Nanobody replacements against a LytTR-type protein

The target is an HTH LytTR-type domain-containing protein from Paenibacillaceae: MMNVGLEERGVYEDLNPYETYFFKIGAHGLVCFHGRNYSIKQRLSAEQTSKLISDPRFYRISTNCYVNLTQVSEIRDNVVWFRDERHGIKTISVPRRNLEQLKRLIPSQRGKVTAGVN

The starting nanobody, numbered sequentially: DVQLVESGGGLVQPGGSLRLSCAASGFDISRYIMSWFRQAPGKEREFIGAIAGSRGLPYYADSEKGRFTISRDNSKNTLYLQMNSLRPEDTAVYYCAAQYIGSYDYDEDEDYWGQGTLVTVSS

The two are predicted to dock like this:
Amino acid sequence: MMNVGLEERGVYEDLNPYETYFFKIGAHGLVCFHGRNYSIKQRLSAEQTSKLISDPRFYRISTNCYVNLTQVSEIRDNVVWFRDERHGIKTISVPRRNLEQLKRLIPSQRGKVTAGVN
Amino acid sequence: DVQLVESGGGLVQPGGSLRLSCAASGFDISRYIMSWFRQAPGKEREFIGAIAGSRGLPYYADSEKGRFTISRDNSKNTLYLQMNSLRPEDTAVYYCAAQYIGSYDYDEDEDYWGQGTLVTVSS
Repeated sequence: MMNVGLEERGVYEDLNPYETYFFKIGAHGLVCFHGRNYSIKQRLSAEQTSKLISDPRFYRISTNCYVNLTQVSEIRDNVVWFRDERHGIKTISVPRRNLEQLKRLIPSQRGKVTAGVN
Repeated sequence: DVQLVESGGGLVQPGGSLRLSCAASGFDISRYIMSWFRQAPGKEREFIGAIAGSRGLPYYADSEKGRFTISRDNSKNTLYLQMNSLRPEDTAVYYCAAQYIGSYDYDEDEDYWGQGTLVTVSS
């Protein structure tokens, strides 16, 4: 568990990248992972990055940004919501062109209007 | 300069009500996820709920039992927490927070916290 922003920083080293909410790939193998209580950059090898982005739980929403389909709580308009009972929420906007496919890939979101979150 | 200032805390008897305010300056709260948290002495910080988006729809932690209501007034750039039926276990420092809404095409990751306002529920 890592602490960034609303969370404590630098306390945890055991990041499981497959449980993150979304990640962005930067230059020189630097990947920024955004999880329930962290936003942390880690340098990955080309092999590690390739393995990560080919996992089917991750859906590519831009050149360098991937959303974890298994962690999505709700899609509202063009915004994906990730919720944690103790740590609050995080969101990321997605391109409108990806929205309908993204909703189809998450069974609880199929056929729903993109508004109306409680 | 960015600032969040909570107010409205104080001493209240069990069963009472209190309304907390969080005034924001230096940014537009309608573009952020605005949240309330609390921290009782010796305990971990606890999420209460949030309000986000242009529509301003609130979301509450499942552990909240409908005693608290989050709202915002965009014209005053202020977030509110209405607390009813207060109990001694609600005694805590209450914090507001603003989280930047992420975007696929840029990565701005700066969050803001207020200083907190103390709520004491006691006879």

Every structure and binding effect here comes from computation, not experiment.

1. What follows from p.Ala52Gly and p.Tyr104Ile? Binder Ala52 touches target Trp81, while Tyr104 lies against target Ile61, Ser62, Val94 and Pro95. Prediction: the pair ranks lower, so the starting design remains the incumbent. Gly52 leaves Trp81, and Ile104 occupies much the same patch without the tyrosine's backbone hydrogen bonds to target Ser62 and Ser93, losses that may contribute.

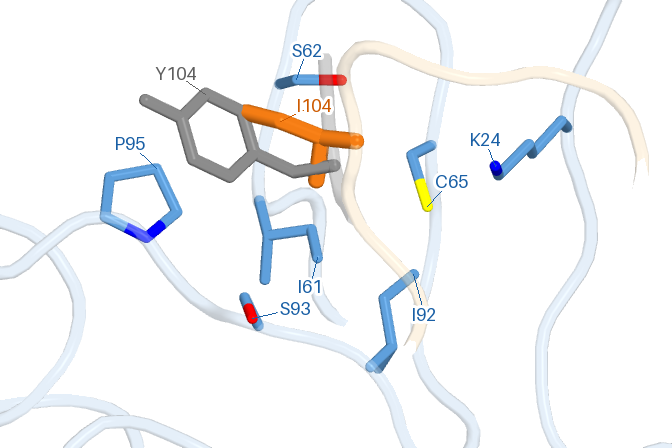
Replacement p.Tyr104Ile, old side chain gray and new orange, with target Ile61, Ser62 and Pro95 in blue. The close-ups each come from a single predicted structure, whose polar contacts are dashed; the description keeps to bonds found in a majority of the models.

2. How do p.Ser103Phe, p.Asp107Leu, p.Asp109Lys and p.Asp111Met fare? Ser103 hydrogen-bonds to target Lys24 and Ser93, Asp107 forms a salt bridge with Lys24, Asp109 grazes target His34, and Asp111 has no lasting partner. Prediction: a large loss. No reliable binding arrangement emerges, perhaps because the loop gives up acidic groups suited to Lys24.

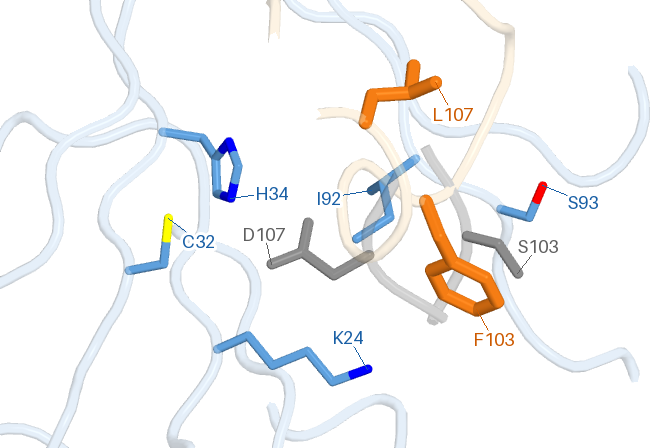
Replacements p.Ser103Phe and p.Asp107Leu, with target Lys24, His34 and Ser93.

3. What about p.Gly102Leu and p.Tyr104Lys? Gly102 pairs its backbone with target Thr91 and Ser93, and Tyr104 covers the target's Ile61 patch. Prediction: these are expected to hurt badly. The binder cannot be placed with confidence. Leucine may crowd the paired backbones, while lysine brings charge to a largely nonpolar surface.

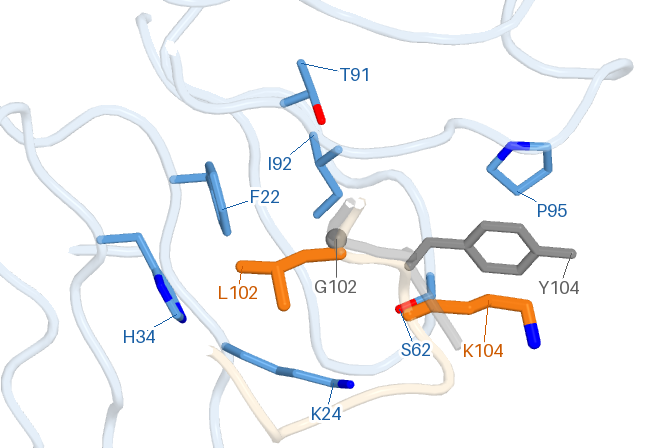
Replacements p.Gly102Leu and p.Tyr104Lys, with target Phe22, Thr91 and Pro95.

4. Where do p.Gln99Arg, p.Gly102Ala, p.Tyr104Ile and p.Tyr106Asp lead? Gln99 hydrogen-bonds to target Ile89's backbone, Tyr106's backbone bonds to target Lys24, and Gly102 and Tyr104 sit as before. Prediction: a gain, making this the incumbent. Arg99 bonds to the backbone of target His87 and Ile89 and touches Lys90. Ala102 keeps the pairing and adds target Phe22 and Ile92, Ile104 reaches target Cys65, and Asp106 retains the Lys24 bond. The added methyl and arginine's reach plausibly help, though no replacement is isolated.

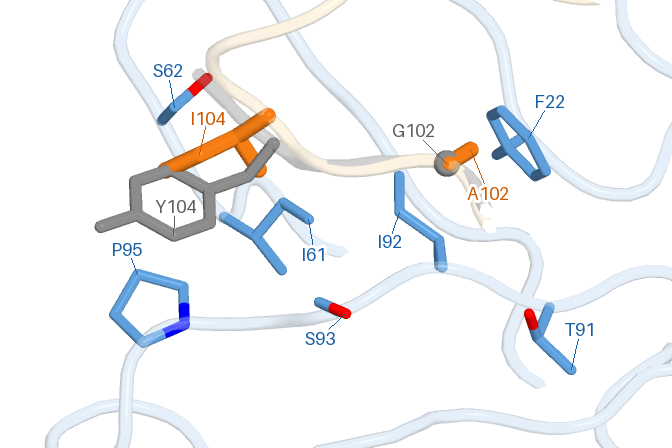
Replacements p.Tyr104Ile and p.Gly102Ala, with target Phe22, Ile61 and Ile92.

5. What happens with p.Tyr59Trp, p.Arg99Thr, p.Ile104Asp and p.Asp107Asn? On the target, Tyr59 touches Arg83 and Ile89, Arg99 holds backbone, Ile104 covers Ile61, and Asp107 pairs with Lys24. Prediction: severely damaging. No dependable complex appears; burying aspartate and removing a salt bridge are both plausible costs.

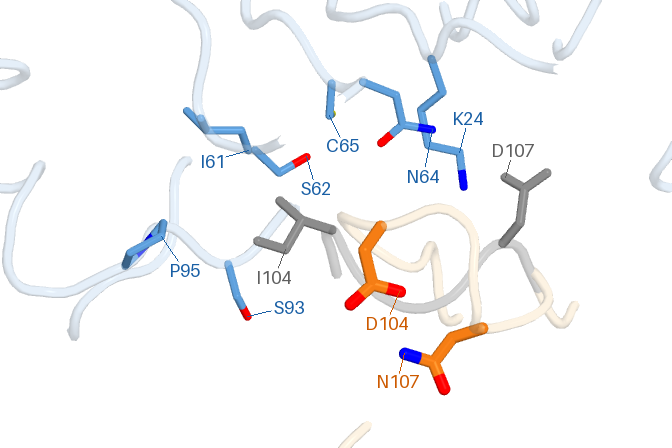
Replacements p.Ile104Asp and p.Asp107Asn, with target Lys24, Ile61 and Cys65.

6. Do p.Ala52Gly and p.Ser103Thr help or hurt? Ala52 rests on target Trp81, and Ser103's backbone bonds to target Lys24. Prediction: they help, and both are carried forward. Thr103 keeps that bond, Gly52 only brushes Trp81, and binder Ile33 now meets the ring. Threonine may favor an extended loop. Gly52 also features in the loss at step 1, so its contribution is uncertain.

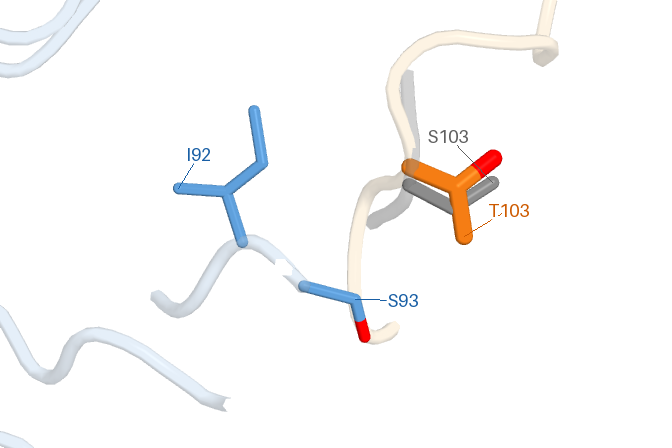
Replacement p.Ser103Thr, with target Ile92 and Ser93.

7. What of p.Ile33Val and p.Glu108Tyr? Ile33 touches target Trp81, Ile89 and Thr91, whereas Glu108 has no regular partner. Prediction: this design ranks higher and becomes the incumbent. Val33 keeps Ile89 and Thr91, and Tyr108 finds no lasting contact, so the contacts do not explain the gain.

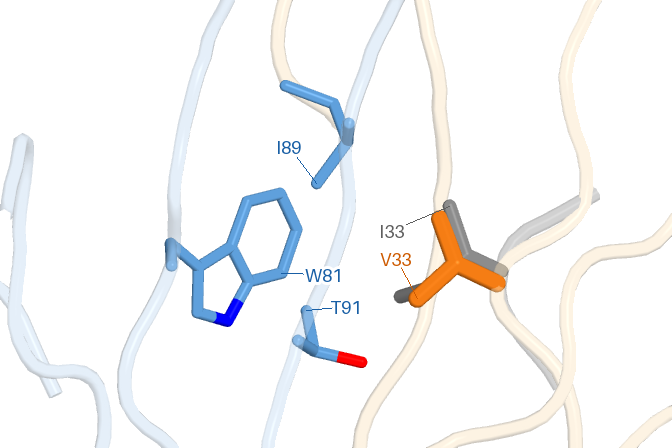
Replacement p.Ile33Val, with target Trp81, Ile89 and Thr91.

8. How do p.Val33Gln and p.Arg99Tyr compare with that incumbent? Both old residues engage target Ile89, by packing and hydrogen bonding respectively. Prediction: they rank far lower. The binder's placement becomes uncertain. Glutamine may be too polar here, and tyrosine probably cannot reproduce arginine's bonds.

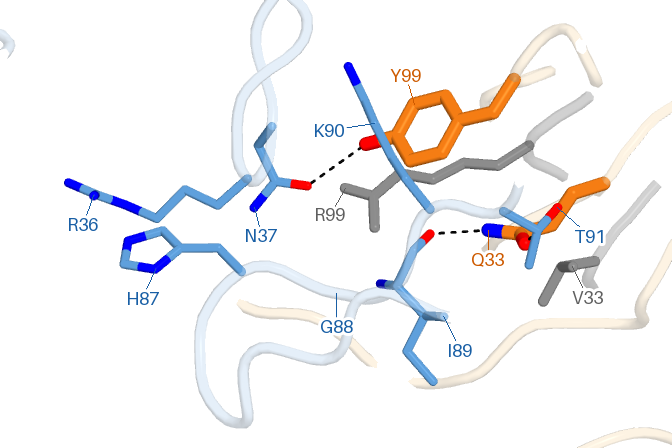
Replacements p.Arg99Tyr and p.Val33Gln, with target His87, Ile89 and Thr91.

9. What do p.Leu57Phe and p.Ile101Val bring? Leu57's backbone bonds to target Arg76, and Ile101 skims target Val79, Thr91 and Ser93. Prediction: a loss. Phe57 leans on Arg76 and Val101 on Thr91, which binder Val33 no longer touches. The new packing may come at the expense of the old.

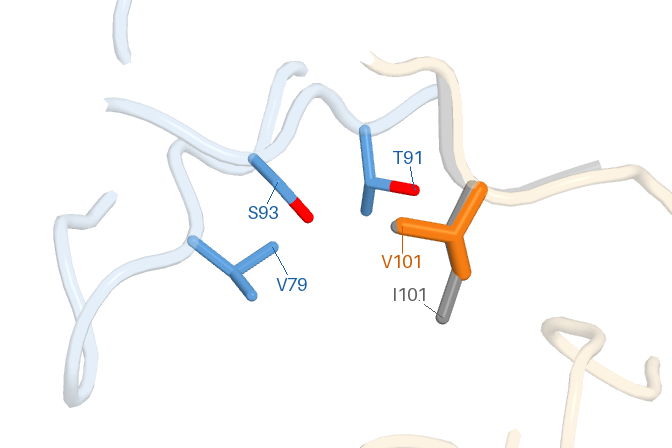
Replacement p.Ile101Val, with target Val79, Thr91 and Ser93.

10. And p.Tyr59Ser, p.Ile101Leu, p.Ala102Asn and p.Asp106Asn? The old residues meet target Arg83 and Ile89, Val79 (lightly), Phe22 and Lys24, respectively. Prediction: binding is greatly impaired. Ser59 bonds to Arg83 but leaves Ile89, Leu101 touches target Thr91, and Asn106 keeps its bond. Asn102 loses backbone pairing with Thr91, and binder Ile104 leaves target Cys65, suggesting a displaced loop.

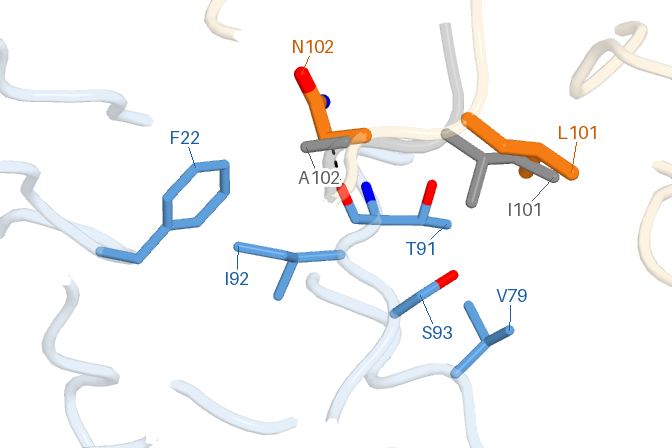
Replacements p.Ala102Asn and p.Ile101Leu, with target Phe22, Thr91 and Ser93.

11. What comes of p.Ile101Val and p.Ala102Ile? Ile101 grazes target Val79, and Ala102 nestles against target Phe22 and Ile92. Prediction: strongly damaging. Val101 settles against target Val79 and Ser93. Ile102 keeps alanine's packing partners but loses the pairing with target Thr91, so the space may be too tight.

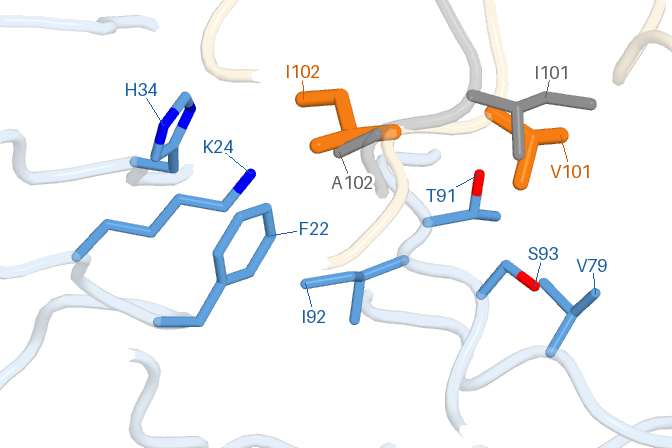
Replacements p.Ala102Ile and p.Ile101Val, with target Phe22, Val79 and Ile92.

12. What is the effect of p.Arg55Lys and p.Arg99Leu? Arg55 forms a salt bridge with target Asp77, and Arg99 bonds to target His87 and Ile89. Prediction: a steep loss. Lys55 loses the bridge despite keeping the charge, and Leu99 merely rests on Ile89. Arginine's reach and hydrogen-bond donors probably matter at one or both sites.

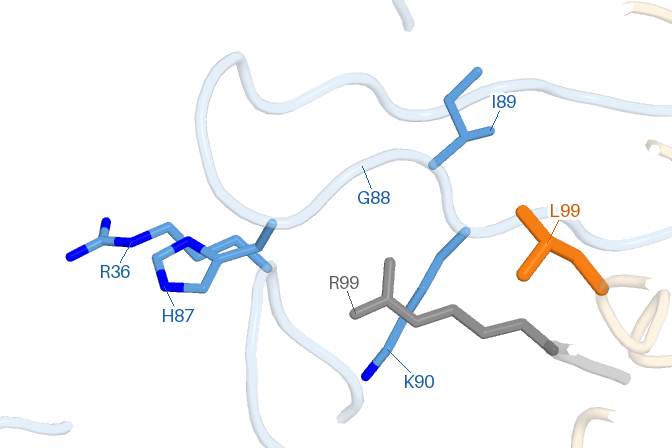
Replacement p.Arg99Leu, with target His87, Ile89 and Lys90.

13. Where do p.Pro58Lys, p.Ile101Val, p.Ala102Ile and p.Ile104Tyr land? The old residues respectively graze target Arg76 and Val79 and press against target Phe22 and Ile61. Prediction: they rank far below the incumbent. Lys58 lacks a stable partner, Val101 meets Val79, Ile102 stays paired, and Tyr104 trades target Cys65 for Val94. Crowding at 102 may contribute, as may binder Leu57's lost bond to Arg76.

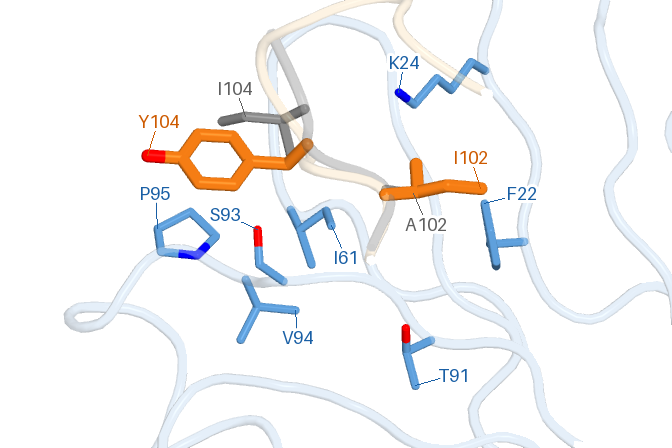
Replacements p.Ile104Tyr and p.Ala102Ile, with target Phe22, Ile61 and Val94.

14. What about p.Val33Ile and p.Ile101Val? Val33 touches target Ile89 and Thr91, and Ile101 skims the same target strand. Prediction: the pair is expected to hurt greatly. Ile33 regains target Trp81 and Val101's contacts stay light, leaving the size of the loss unexplained.

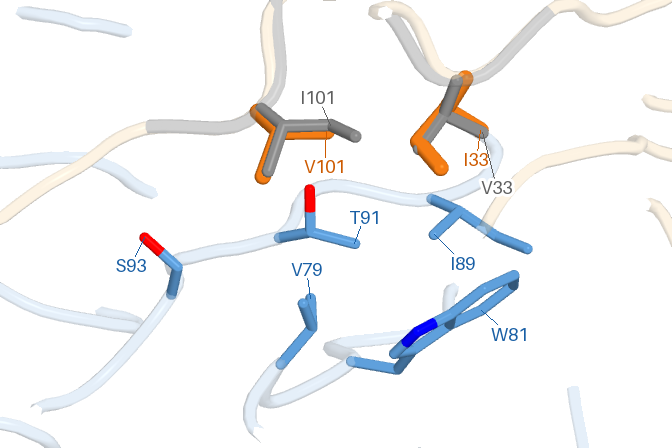
Replacements p.Val33Ile and p.Ile101Val, with target Val79, Trp81 and Thr91.

15. How do p.Pro58Lys and p.Ile101Val fare? Pro58 brushes target Arg76, as Ile101 does target Val79. Prediction: a large loss. Lys58 still only brushes Arg76, and Val101 sits closer against Val79. Binder Leu57 loses its backbone bond to Arg76, possibly because proline helps hold that segment in shape.

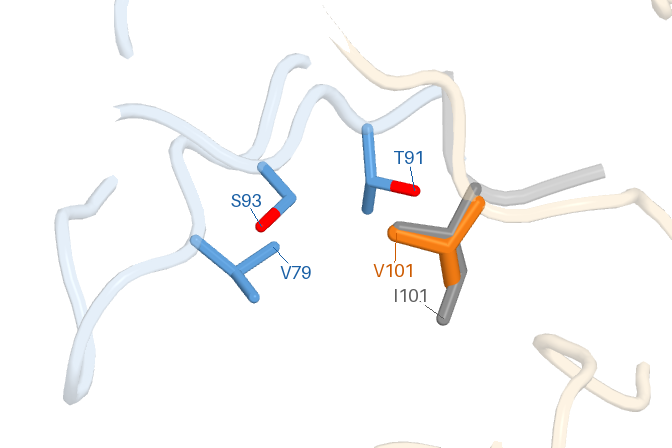
Replacement p.Ile101Val, with target Val79, Thr91 and Ser93.

The best design is the incumbent from step 7, which combines the replacements of steps 4, 6 and 7, has a confidently modelled interface and ranks far above the start: DVQLVESGGGLVQPGGSLRLSCAASGFDISRYVMSWFRQAPGKEREFIGAIGGSRGLPYYADSEKGRFTISRDNSKNTLYLQMNSLRPEDTAVYYCAARYIATIDDDYDEDYWGQGTLVTVSS

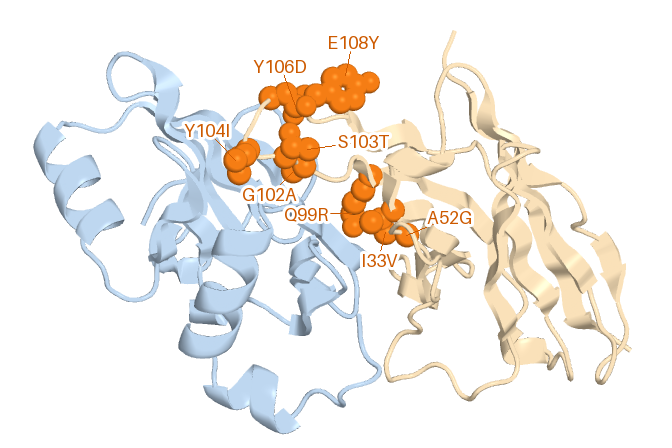
The final complex, target pale blue and binder pale orange, with side chains that differ from the start as orange spheres.

What, then, does this target want? The predictions favor a binder loop paired with the target's Thr91–Ser93 strand, carrying small Ala102 against target Phe22 and Ile92, then Thr103, and nonpolar Ile104 on the Ile61 patch. Around target Ile89 they favor binder Val33 and Tyr59 for packing and Arg99 for hydrogen bonding. Binder Arg55 and Glu44 supply salt bridges to target Asp77 and Arg86.

They disfavor bulk at binder position 102, charge at 104, and replacing Arg99 or Pro58. Every step altering Ile101 also ranks lower, despite its light contacts. Because replacements always come in groups, each single-position preference remains an inference.